Nanobody design against a bacterial thioredoxin family protein

The target is a bacterial protein of the thioredoxin family, possibly a single domain of a longer chain. The binder is a nanobody (VHH) of 121 residues, numbered sequentially along the chain rather than by an antibody scheme. All structures and binding outcomes here are computed predictions, and none comes from an experiment.

Target sequence: MLKEINEACLDGFLVHPVAVLIFSSPWCTSCKKLATSLEGLCRRLESRVAFGMCDISANPSIPSKMQVFSVPALIVFKEGREVRRLQGQASEAEISKALEVYL

Starting nanobody: EVQLVESGGGLVQPGGSLRLSCAASGSTFGVIAKAWYRQAPGKGRELVAGIENDGSTEYADSVKGRFTISRDNAKNTLYLQMNSLRPEDTAVYYCAFFEEDPPLGTQRVYWGQGTLVTVSS

Modelled complex:
């Protein structure tokens, strides 16, 4: 499952060599679909990639710092630095392909 | 783009009542849900009450039976009626509108500036 990311745990989350942060909100059907579609990928890569989820309504400062203005959004971090960003719906295959370069 | 302004906060004794208003300006086309959130000092922001376009409502357990969310679509205004107020209800209250963009399948959240509610003897 996706780890819930708030301000208290964000810095620790980003220490992982490869981290994927997904931005979500309440009443966002496409966000729920994305999270469900990633369950398999998360299980396959859990030893290599940290996966987290940030609710932008509960944590407004995090999306503000990262300039995330709409959800769903997905940011890939390598060694704590943003290396890729996907906005809107993305398939498991698109996300997997985007991650391969950094694994 | 939506702009939101909250009003109606203030100081009230335990057991008292307040009514919050959130006036929206700009286009609300695409807004699918509206909500009140609150944030007490040193705590995260939490959902208090939400209302969807179809009128469906939800409430935090801590406010059920005491708070009522409502709206006036003609005036583009969202309300929160707060009864039987307790010291733990003390917080800045924020109005939030959730706008969907159907072509992209994405959602944005618009926030107001907040209105302070203090419940104290």
């Amino acid at each position: 499952m996706l780890k819930e990311i708030n301000e208290a745990c964000l810095d620790g989350f980003l220490v992982h060599p490869v981290a994927v942060l997904i931005f979500s909100s309440p009443w966002c059907t496409s966000c729920k679909k994305l999270a469900t579609s990633l369950e398999g990928l998360c299980r396959r890569l859990e030893s290599r990639v940290a996966f987290g989820m940030c609710d932008i309504s509960a944590n407004p400062s995090i999306p503000s710092k990262m300039q995330v203005f709409s959800v769903p959004a997905l940011i890939v971090f390598k060694e704590g630095r943003e290396v890729r960003r996907l906005q809107g719906q993305a398939s498991e295959a698109e996300i997997s392909k985007a991650l391969e370069v950094y694994l | 783009e939506v702009q939101l302004v909250e009003s109606g906060g203030g100081l009230v004794q335990p057991g008292g009542s307040l009514r919050l208003s959130c006036a929206a300006s700009g286009s609300t086309f695409g807004v699918i849900a509206k909500a009140w959130y609150r944030q007490a000092p040193g705590k995260g922001r939490e959902l208090v009450a939400g209302i969807e376009n179809d009128g469906s409502t939800e409430y935090a357990d801590s406010v059920k039976g005491r708070f009522t969310i409502s709206r006036d679509n003609a005036k583009n205004t969202l309300y929160l009626q707060m009864n039987s107020l307790r010291p733990e209800d003390t917080a800045v209250y924020y109005c939030a509108f959730f706008e969907e963009d159907p072509p992209l399948g994405t959602q944005r959240v618009y926030w107001g500036q907040g209105t302070l509610v203090t419940v104290s003897s």

The site is made mostly of target loops: S25 to C28, the stretch around I56 and S57, F69 to P72, and G88 and Q89 at the edge. Target S30 and P60 lie in helices.

In the starting model, the nanobody surrounds target W27 with A33 and A35 from CDR1, E52 and E58 from CDR2, framework L47 and F98 from CDR3. Framework Y37, R45 and W111 meet target S57 and P60, while CDR3 residues G105, T106, Q107 and V109 reach target S25, W27, C28, S30, I56 and V71. Each trial makes one mutation in the working design, meaning the best design so far, and is compared with it.

Trial 1. D54S leaves predicted affinity about the same. This CDR2 position has no steady contact with the target as either aspartate or serine. Removing its negative charge seems to matter little so far from the partner, and the working design keeps D54.

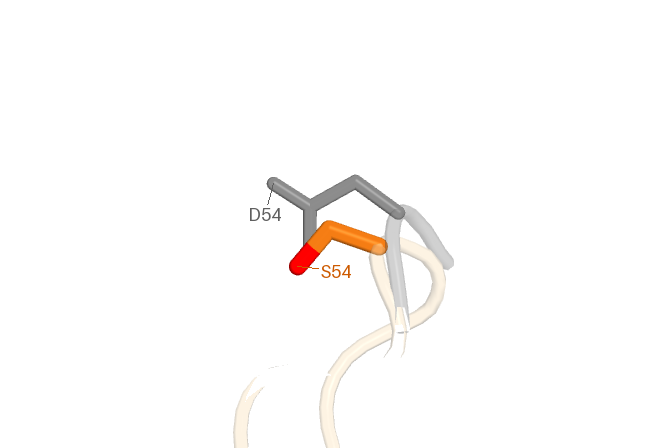
D54S, with the old side chain in gray and the new one in orange; target residues, blue in these close-ups, are too distant to be drawn here. In every panel, a dashed line is a polar contact in that particular model; the text counts only contacts that most of the models share.

Trial 2. I32W gives a poorer predicted binder. In CDR1, I32 only grazes target W27, and with tryptophan in its place the model finds no reliable arrangement of the complex. The large indole ring may crowd W27 or disturb the CDR1 loop, but there are no dependable new contacts to confirm either idea. I32 stays.

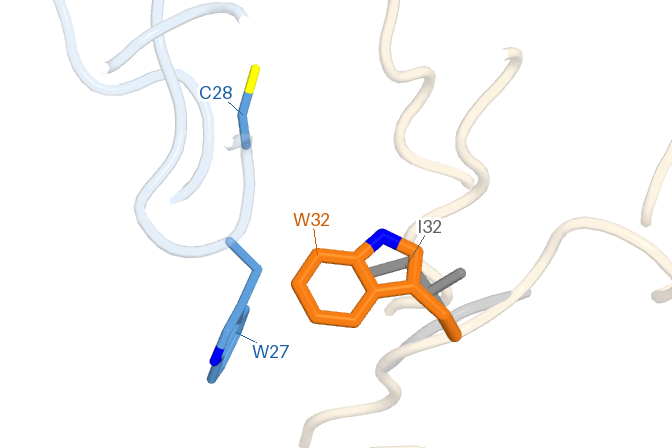
I32W, shown with target W27 and C28.

Trial 3. With R108K, the modelled interaction is essentially unchanged. The CDR3 arginine brushes target F69 and S70, and the lysine rests against S70. Both side chains are long, flexible and positively charged, which probably makes them interchangeable at this lightly engaged position. The working design retains R108.

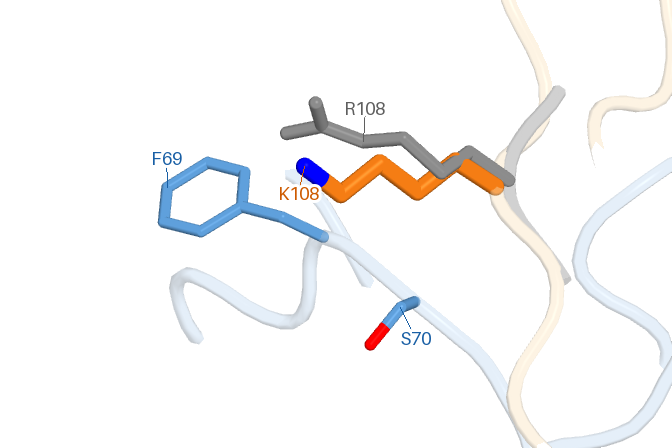
R108K beside target F69 and S70.

Trial 4. T106F is predicted to impair binding. The CDR3 threonine packs against target V71, whereas phenylalanine lies against target S70, Q87 and G88 instead, and binder F98 picks up a contact with target S25. The ring reaches more of the surface but gives up the fit against V71. A compact side chain against valine seems to be worth more than an aromatic ring against polar residues and glycine, and T106 is kept.

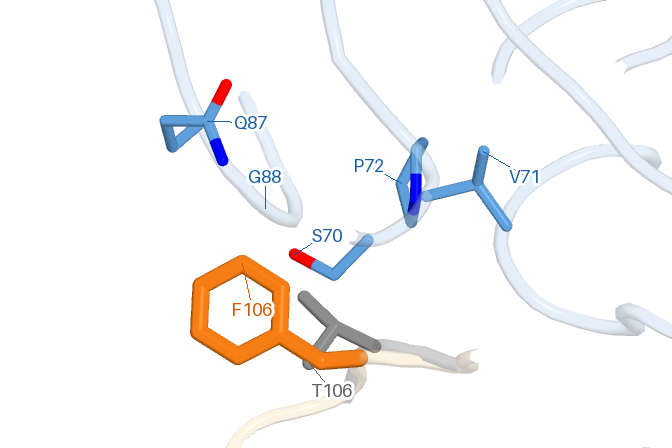
T106F among target S70, V71, P72, Q87 and G88.

Trial 5. R108Q makes no real difference to predicted affinity. The arginine's light touch on target F69 and S70 becomes a light touch on F69 alone. Glutamine is polar and flexible but neutral, so the positive charge at this position appears dispensable. The working design is unchanged.

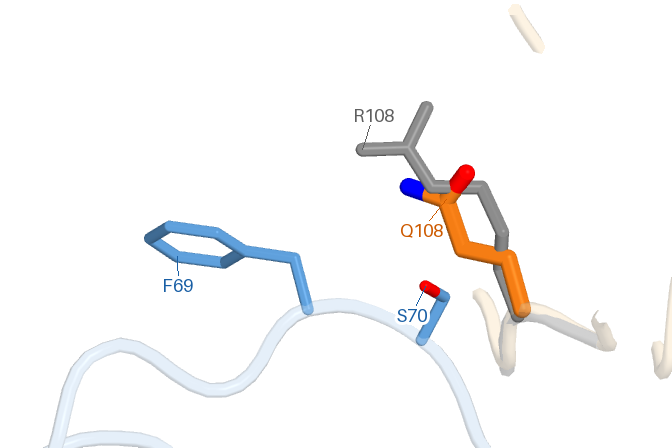
R108Q with target F69 and S70.

Trial 6. The modelled interaction gets weaker with G50L. In CDR2, G50 is only just in contact with target W27. Leucine packs against that ring, and so now does binder I32, but binder E58 loses W27 and T106 loses target V71. Binder Y37 shifts its hydrogen bond from target S57 itself to that residue's backbone and gains contact with P60. Such scattered changes suggest that the leucine takes up room W27 needs and nudges the whole nanobody into a different seat. G50 remains.

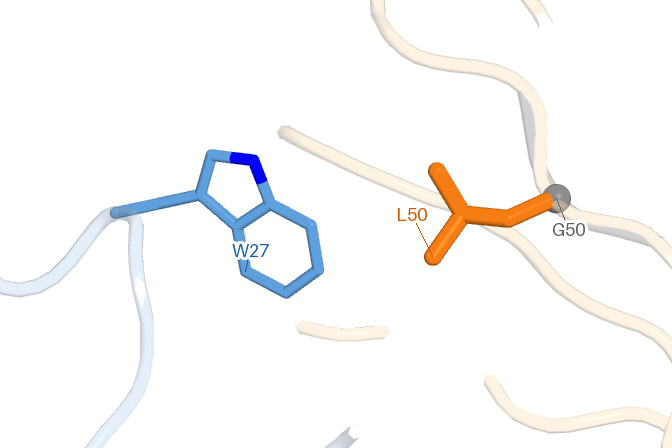
G50L next to target W27, with the old binder laid onto the new pose.

Trial 7. Q107P is predicted to destabilize the complex severely. In CDR3, Q107 hydrogen-bonds to target S25 and to the backbone of W27, packs against C28, and pairs its own backbone with that of V71. The proline variant yields no trustworthy pose. Proline lacks both the side-chain amide and the backbone NH, and it restricts the shape of the loop, so it probably dismantles this whole network. The trial cannot separate the side-chain loss from the backbone effect. Q107 is retained.

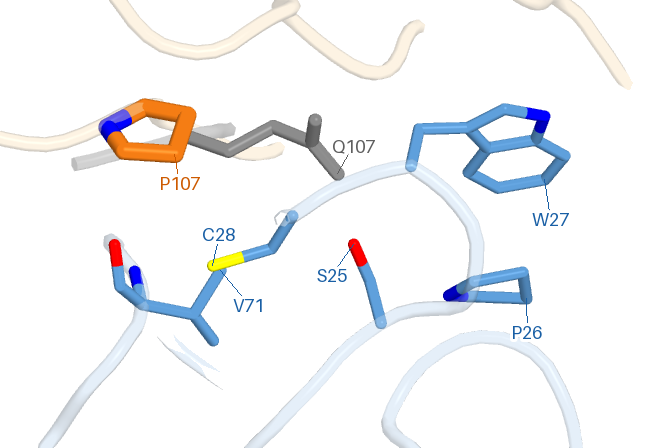
Q107P with target S25, P26, W27, C28 and V71.

Trial 8. P103V raises predicted affinity. Neither proline nor valine at this CDR3 position is in steady contact with the target, but further along the loop binder R108 gains a hydrogen bond to the backbone of target F69. The effect is likely indirect: replacing one of two consecutive prolines frees the backbone and may let CDR3 settle more comfortably on the site. P103V enters the working design.

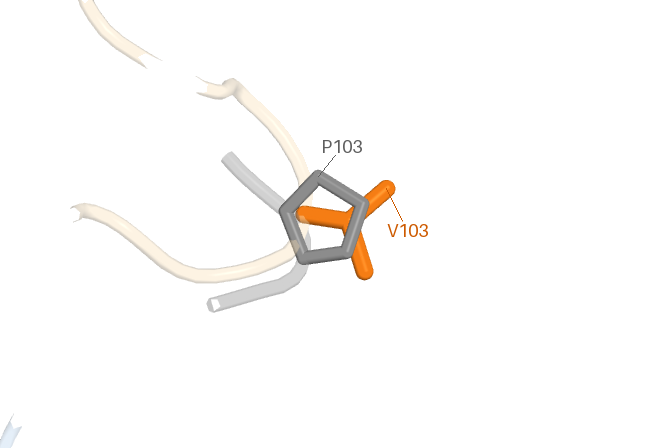
P103V, with no target residue near enough to be drawn.

Trial 9. A33V makes a better predicted binder. This CDR1 position packs against target W27 both before and after, and valine offers the indole ring more nonpolar surface at little extra size. Meanwhile binder A35 and E52 lose contact with W27, and the hydrogen bond from R108 to target F69 disappears. A plausible reading is that one snug hydrophobic contact outweighs several looser ones; evidently the R108 bond is not required for a favorable prediction. The working design now carries A33V/P103V.

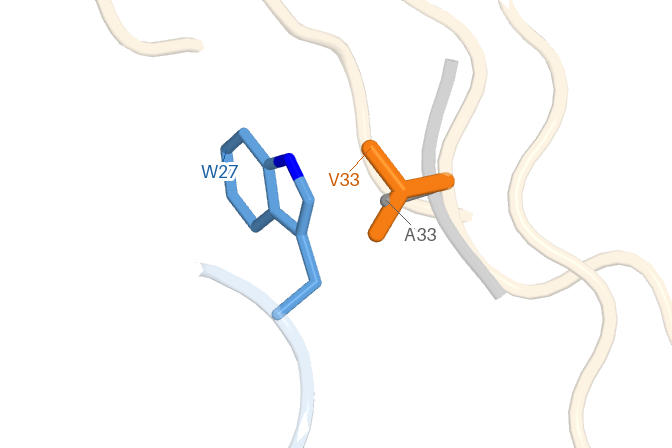
A33V against target W27.

Trial 10. Predicted binding holds level with F29A. This CDR1 position makes no lasting target contact as phenylalanine or as alanine. Even the loss of a whole aromatic ring goes unnoticed at the interface, although that says little about its role in the nanobody's own fold. F29 stays.

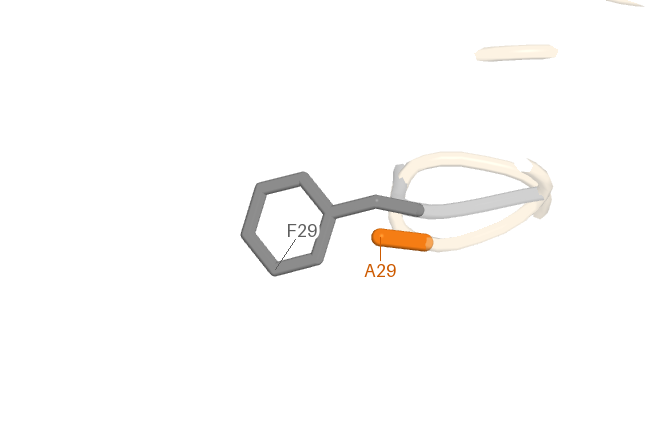
F29A, which has no target residue close enough to show.

Trial 11. R108I lowers predicted affinity. In the current working design R108 just grazes target F69, and isoleucine packs against S70 instead. Lysine also packed there without penalty, so that contact does not explain the result. Since lysine and glutamine were both tolerated, albeit in the starting design, the position may prefer a flexible polar side chain to a nonpolar one that branches close to the backbone. The mutation is dropped.

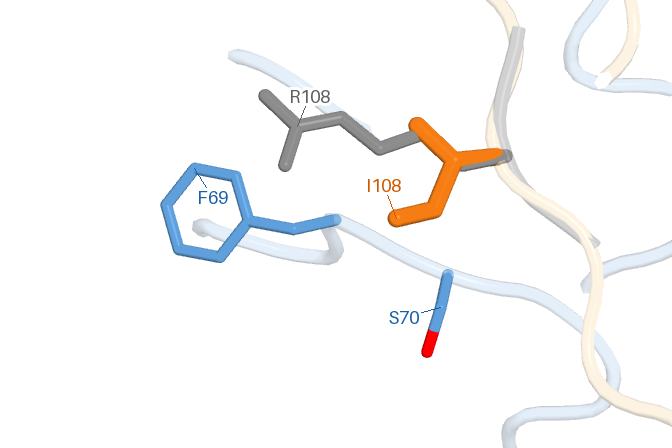
R108I near target F69 and S70.

Trial 12. V109F gives a much poorer predicted binder. The CDR3 valine packs against target I56. Phenylalanine keeps that contact and extends to target V68, F69 and S70, while binder T106 gains target P72 and binder F98 loses S57. The ring is probably too large for the space between I56 and the F69 loop, and wedging it in may displace the neighboring parts of CDR3. The broader contact brings no predicted benefit, and V109 is kept.

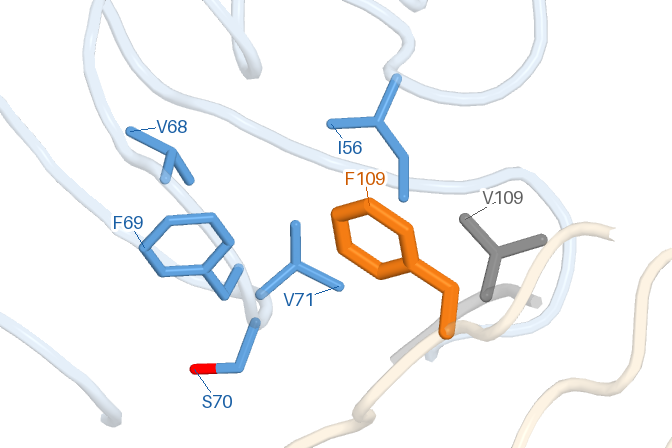
V109F among target I56, V68, F69, S70 and V71.

Trial 13. With E100D, the modelled interaction gets stronger. This CDR3 residue has no steady target contact in either form, and the only contact gained is between framework W111 and target P60. The charge is the same and the side chain is one carbon shorter, so a subtle change in loop shape is possible, but the contacts do not establish a cause. The working design becomes A33V/E100D/P103V.

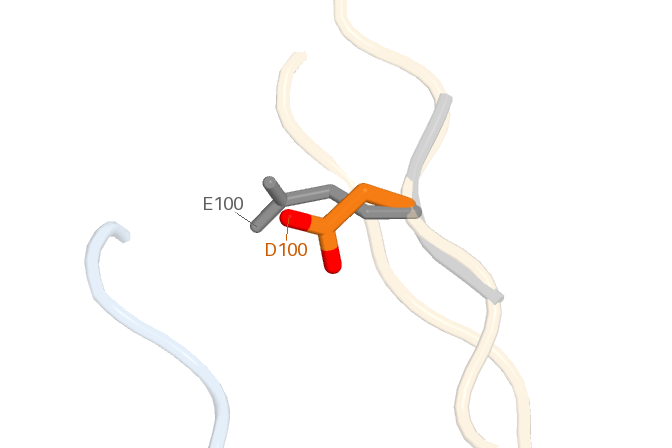
E100D, with no target residue within drawing range.

Trial 14. T106F, now made in this updated working design, is again predicted to impair binding. Threonine packs against target V71, and phenylalanine trades that for S70 alone. The same loss in both backgrounds supports the inference that position 106 needs a side chain compact enough to sit against V71. T106 stays.

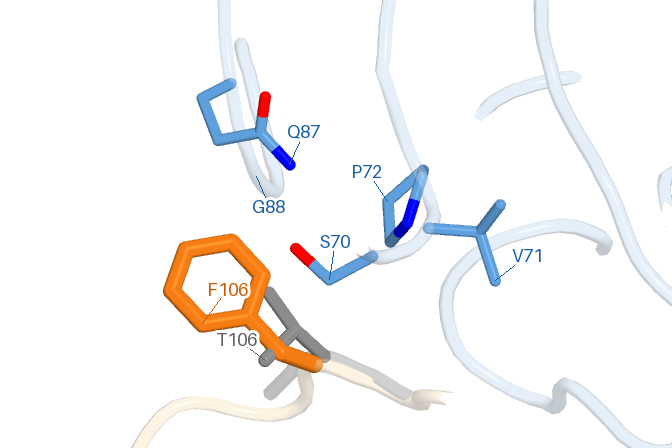
T106F in the updated design, with target S70, V71, P72, Q87 and G88.

Trial 15. V109A has no appreciable effect on predicted affinity. The packing of valine against target I56 fades to a faint touch with alanine, and the backbone of binder L104 gains a hydrogen bond to target Q89, which may offset the loss. Taken with V109F, this suggests that the position copes with a smaller side chain far more easily than with a bulky one. The working design keeps valine.

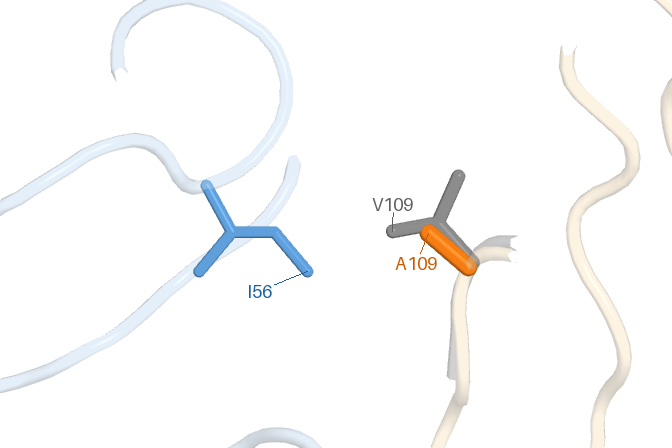
V109A beside target I56.

Trial 16. V31I is neither a better nor a poorer predicted binder. Valine and isoleucine are both branched and nonpolar, and neither makes steady contact with the target from this CDR1 position. The extra carbon apparently has nothing to engage, and the mutation is not carried forward.

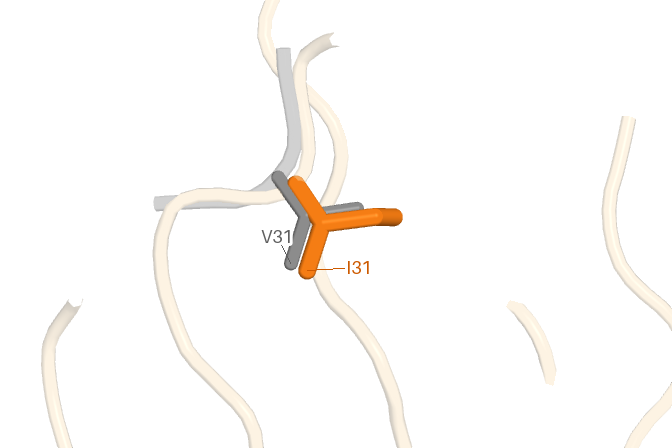
V31I, with no target residue close enough to appear.

Trial 17. After L104Q, the modelled interaction is about as strong as before. The CDR3 leucine only skims target Q89 at the edge of the site, and glutamine makes no steady contact at all. That a polar side chain serves as well as a hydrophobic one suggests a largely exposed position. L104 remains.

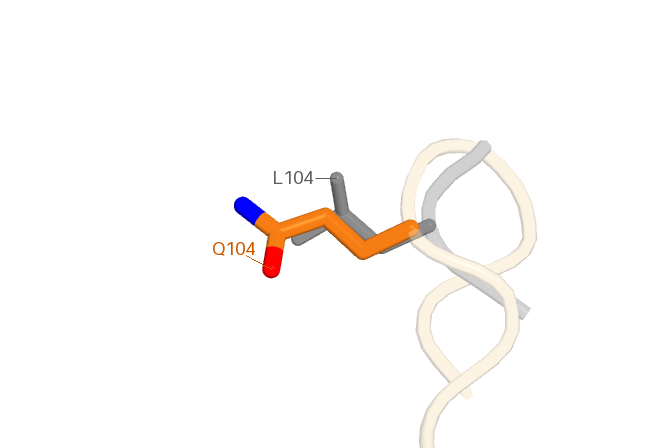
L104Q, shown without target residues because none is near enough.

Trial 18. F29A, repeated in the design that includes E100D, once more leaves predicted affinity where it was. Neither side chain holds any contact with the target, in agreement with trial 10. The working design keeps F29.

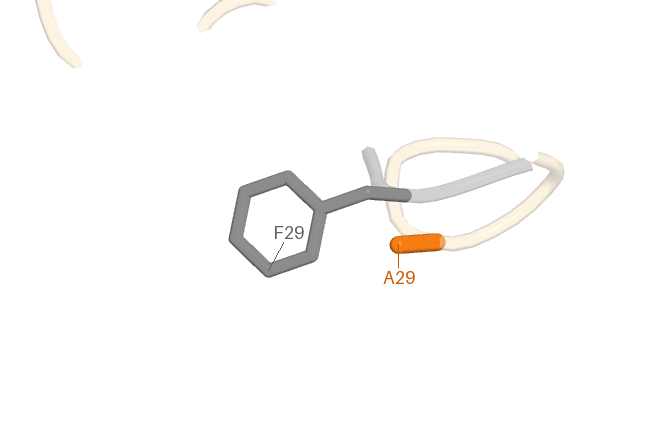
F29A in the updated design, with no target residue near enough to draw.

Trial 19. F98W is predicted to destabilize the complex. At the base of CDR3, F98 packs against target W27 and S57. Tryptophan keeps both and also reaches S25 and I56, but binder Y37 loses its hydrogen bond to S57 and binder V109 loses its packing against I56. The larger ring seems to win its contacts by pushing its neighbors off theirs. F98 is retained.

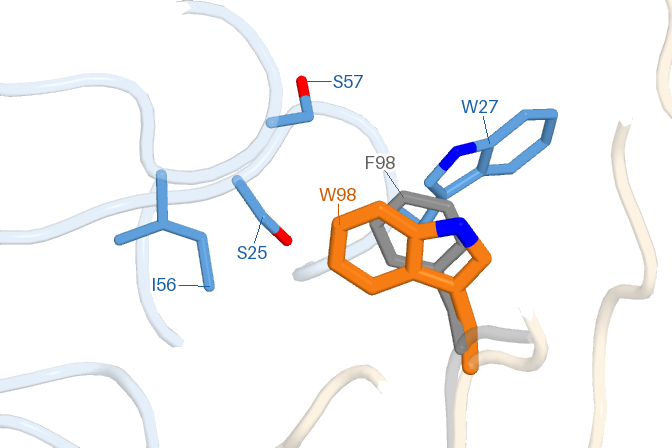
F98W among target S25, W27, I56 and S57.

The best design overall is A33V/E100D/P103V. It is a much better predicted binder than the starting nanobody, and its interface is modelled with confidence.

Final nanobody: EVQLVESGGGLVQPGGSLRLSCAASGSTFGVIVKAWYRQAPGKGRELVAGIENDGSTEYADSVKGRFTISRDNAKNTLYLQMNSLRPEDTAVYYCAFFEDDPVLGTQRVYWGQGTLVTVSS

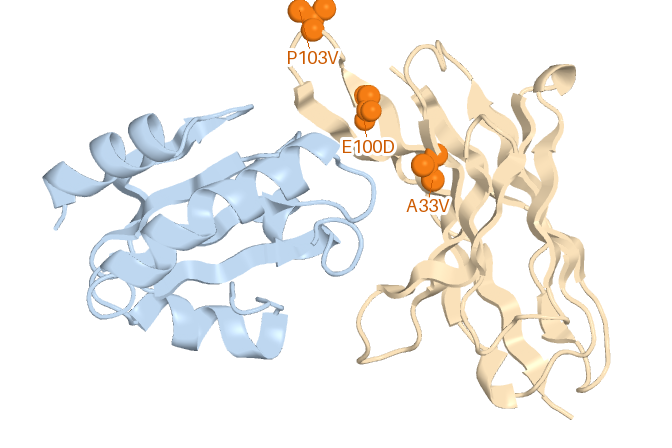
The whole final complex, with the target in pale blue, the binder in pale orange and the side chains that differ from the start as orange spheres.

The predictions favor a binder that encloses target W27 with nonpolar side chains of the right size: valine at 33, leucine at 47 and phenylalanine at 98, with glycine at 50 leaving room. They also favor glutamine at 107, which hydrogen-bonds to target S25 and the W27 backbone while pairing its own backbone with V71. Around it, the G105 backbone bonds to target S30, a compact threonine at 106 sits on V71, and a small nonpolar residue at 109 faces I56. The framework completes the modelled interface, with Y37 hydrogen-bonding to target S57, R45 pairing backbones with A58 and packing on A58 and P60, and W111 resting on S57 and P60. These framework positions were not varied, so their importance is inferred from contacts alone.

At binder position 108, the predictions favor a flexible polar side chain, charged or not, over isoleucine. Valine at 103 and aspartate at 100 improve predicted binding without steady target contact, so the shape of CDR3 deserves attention too, while the substitutions tried at 29, 31, 54 and 104 make little predicted difference. The changes to avoid are proline at 107 and added bulk of the kind in I32W, G50L, F98W, T106F and V109F. In these models, a large side chain that touches more of the target tends to cost contacts that were already well placed.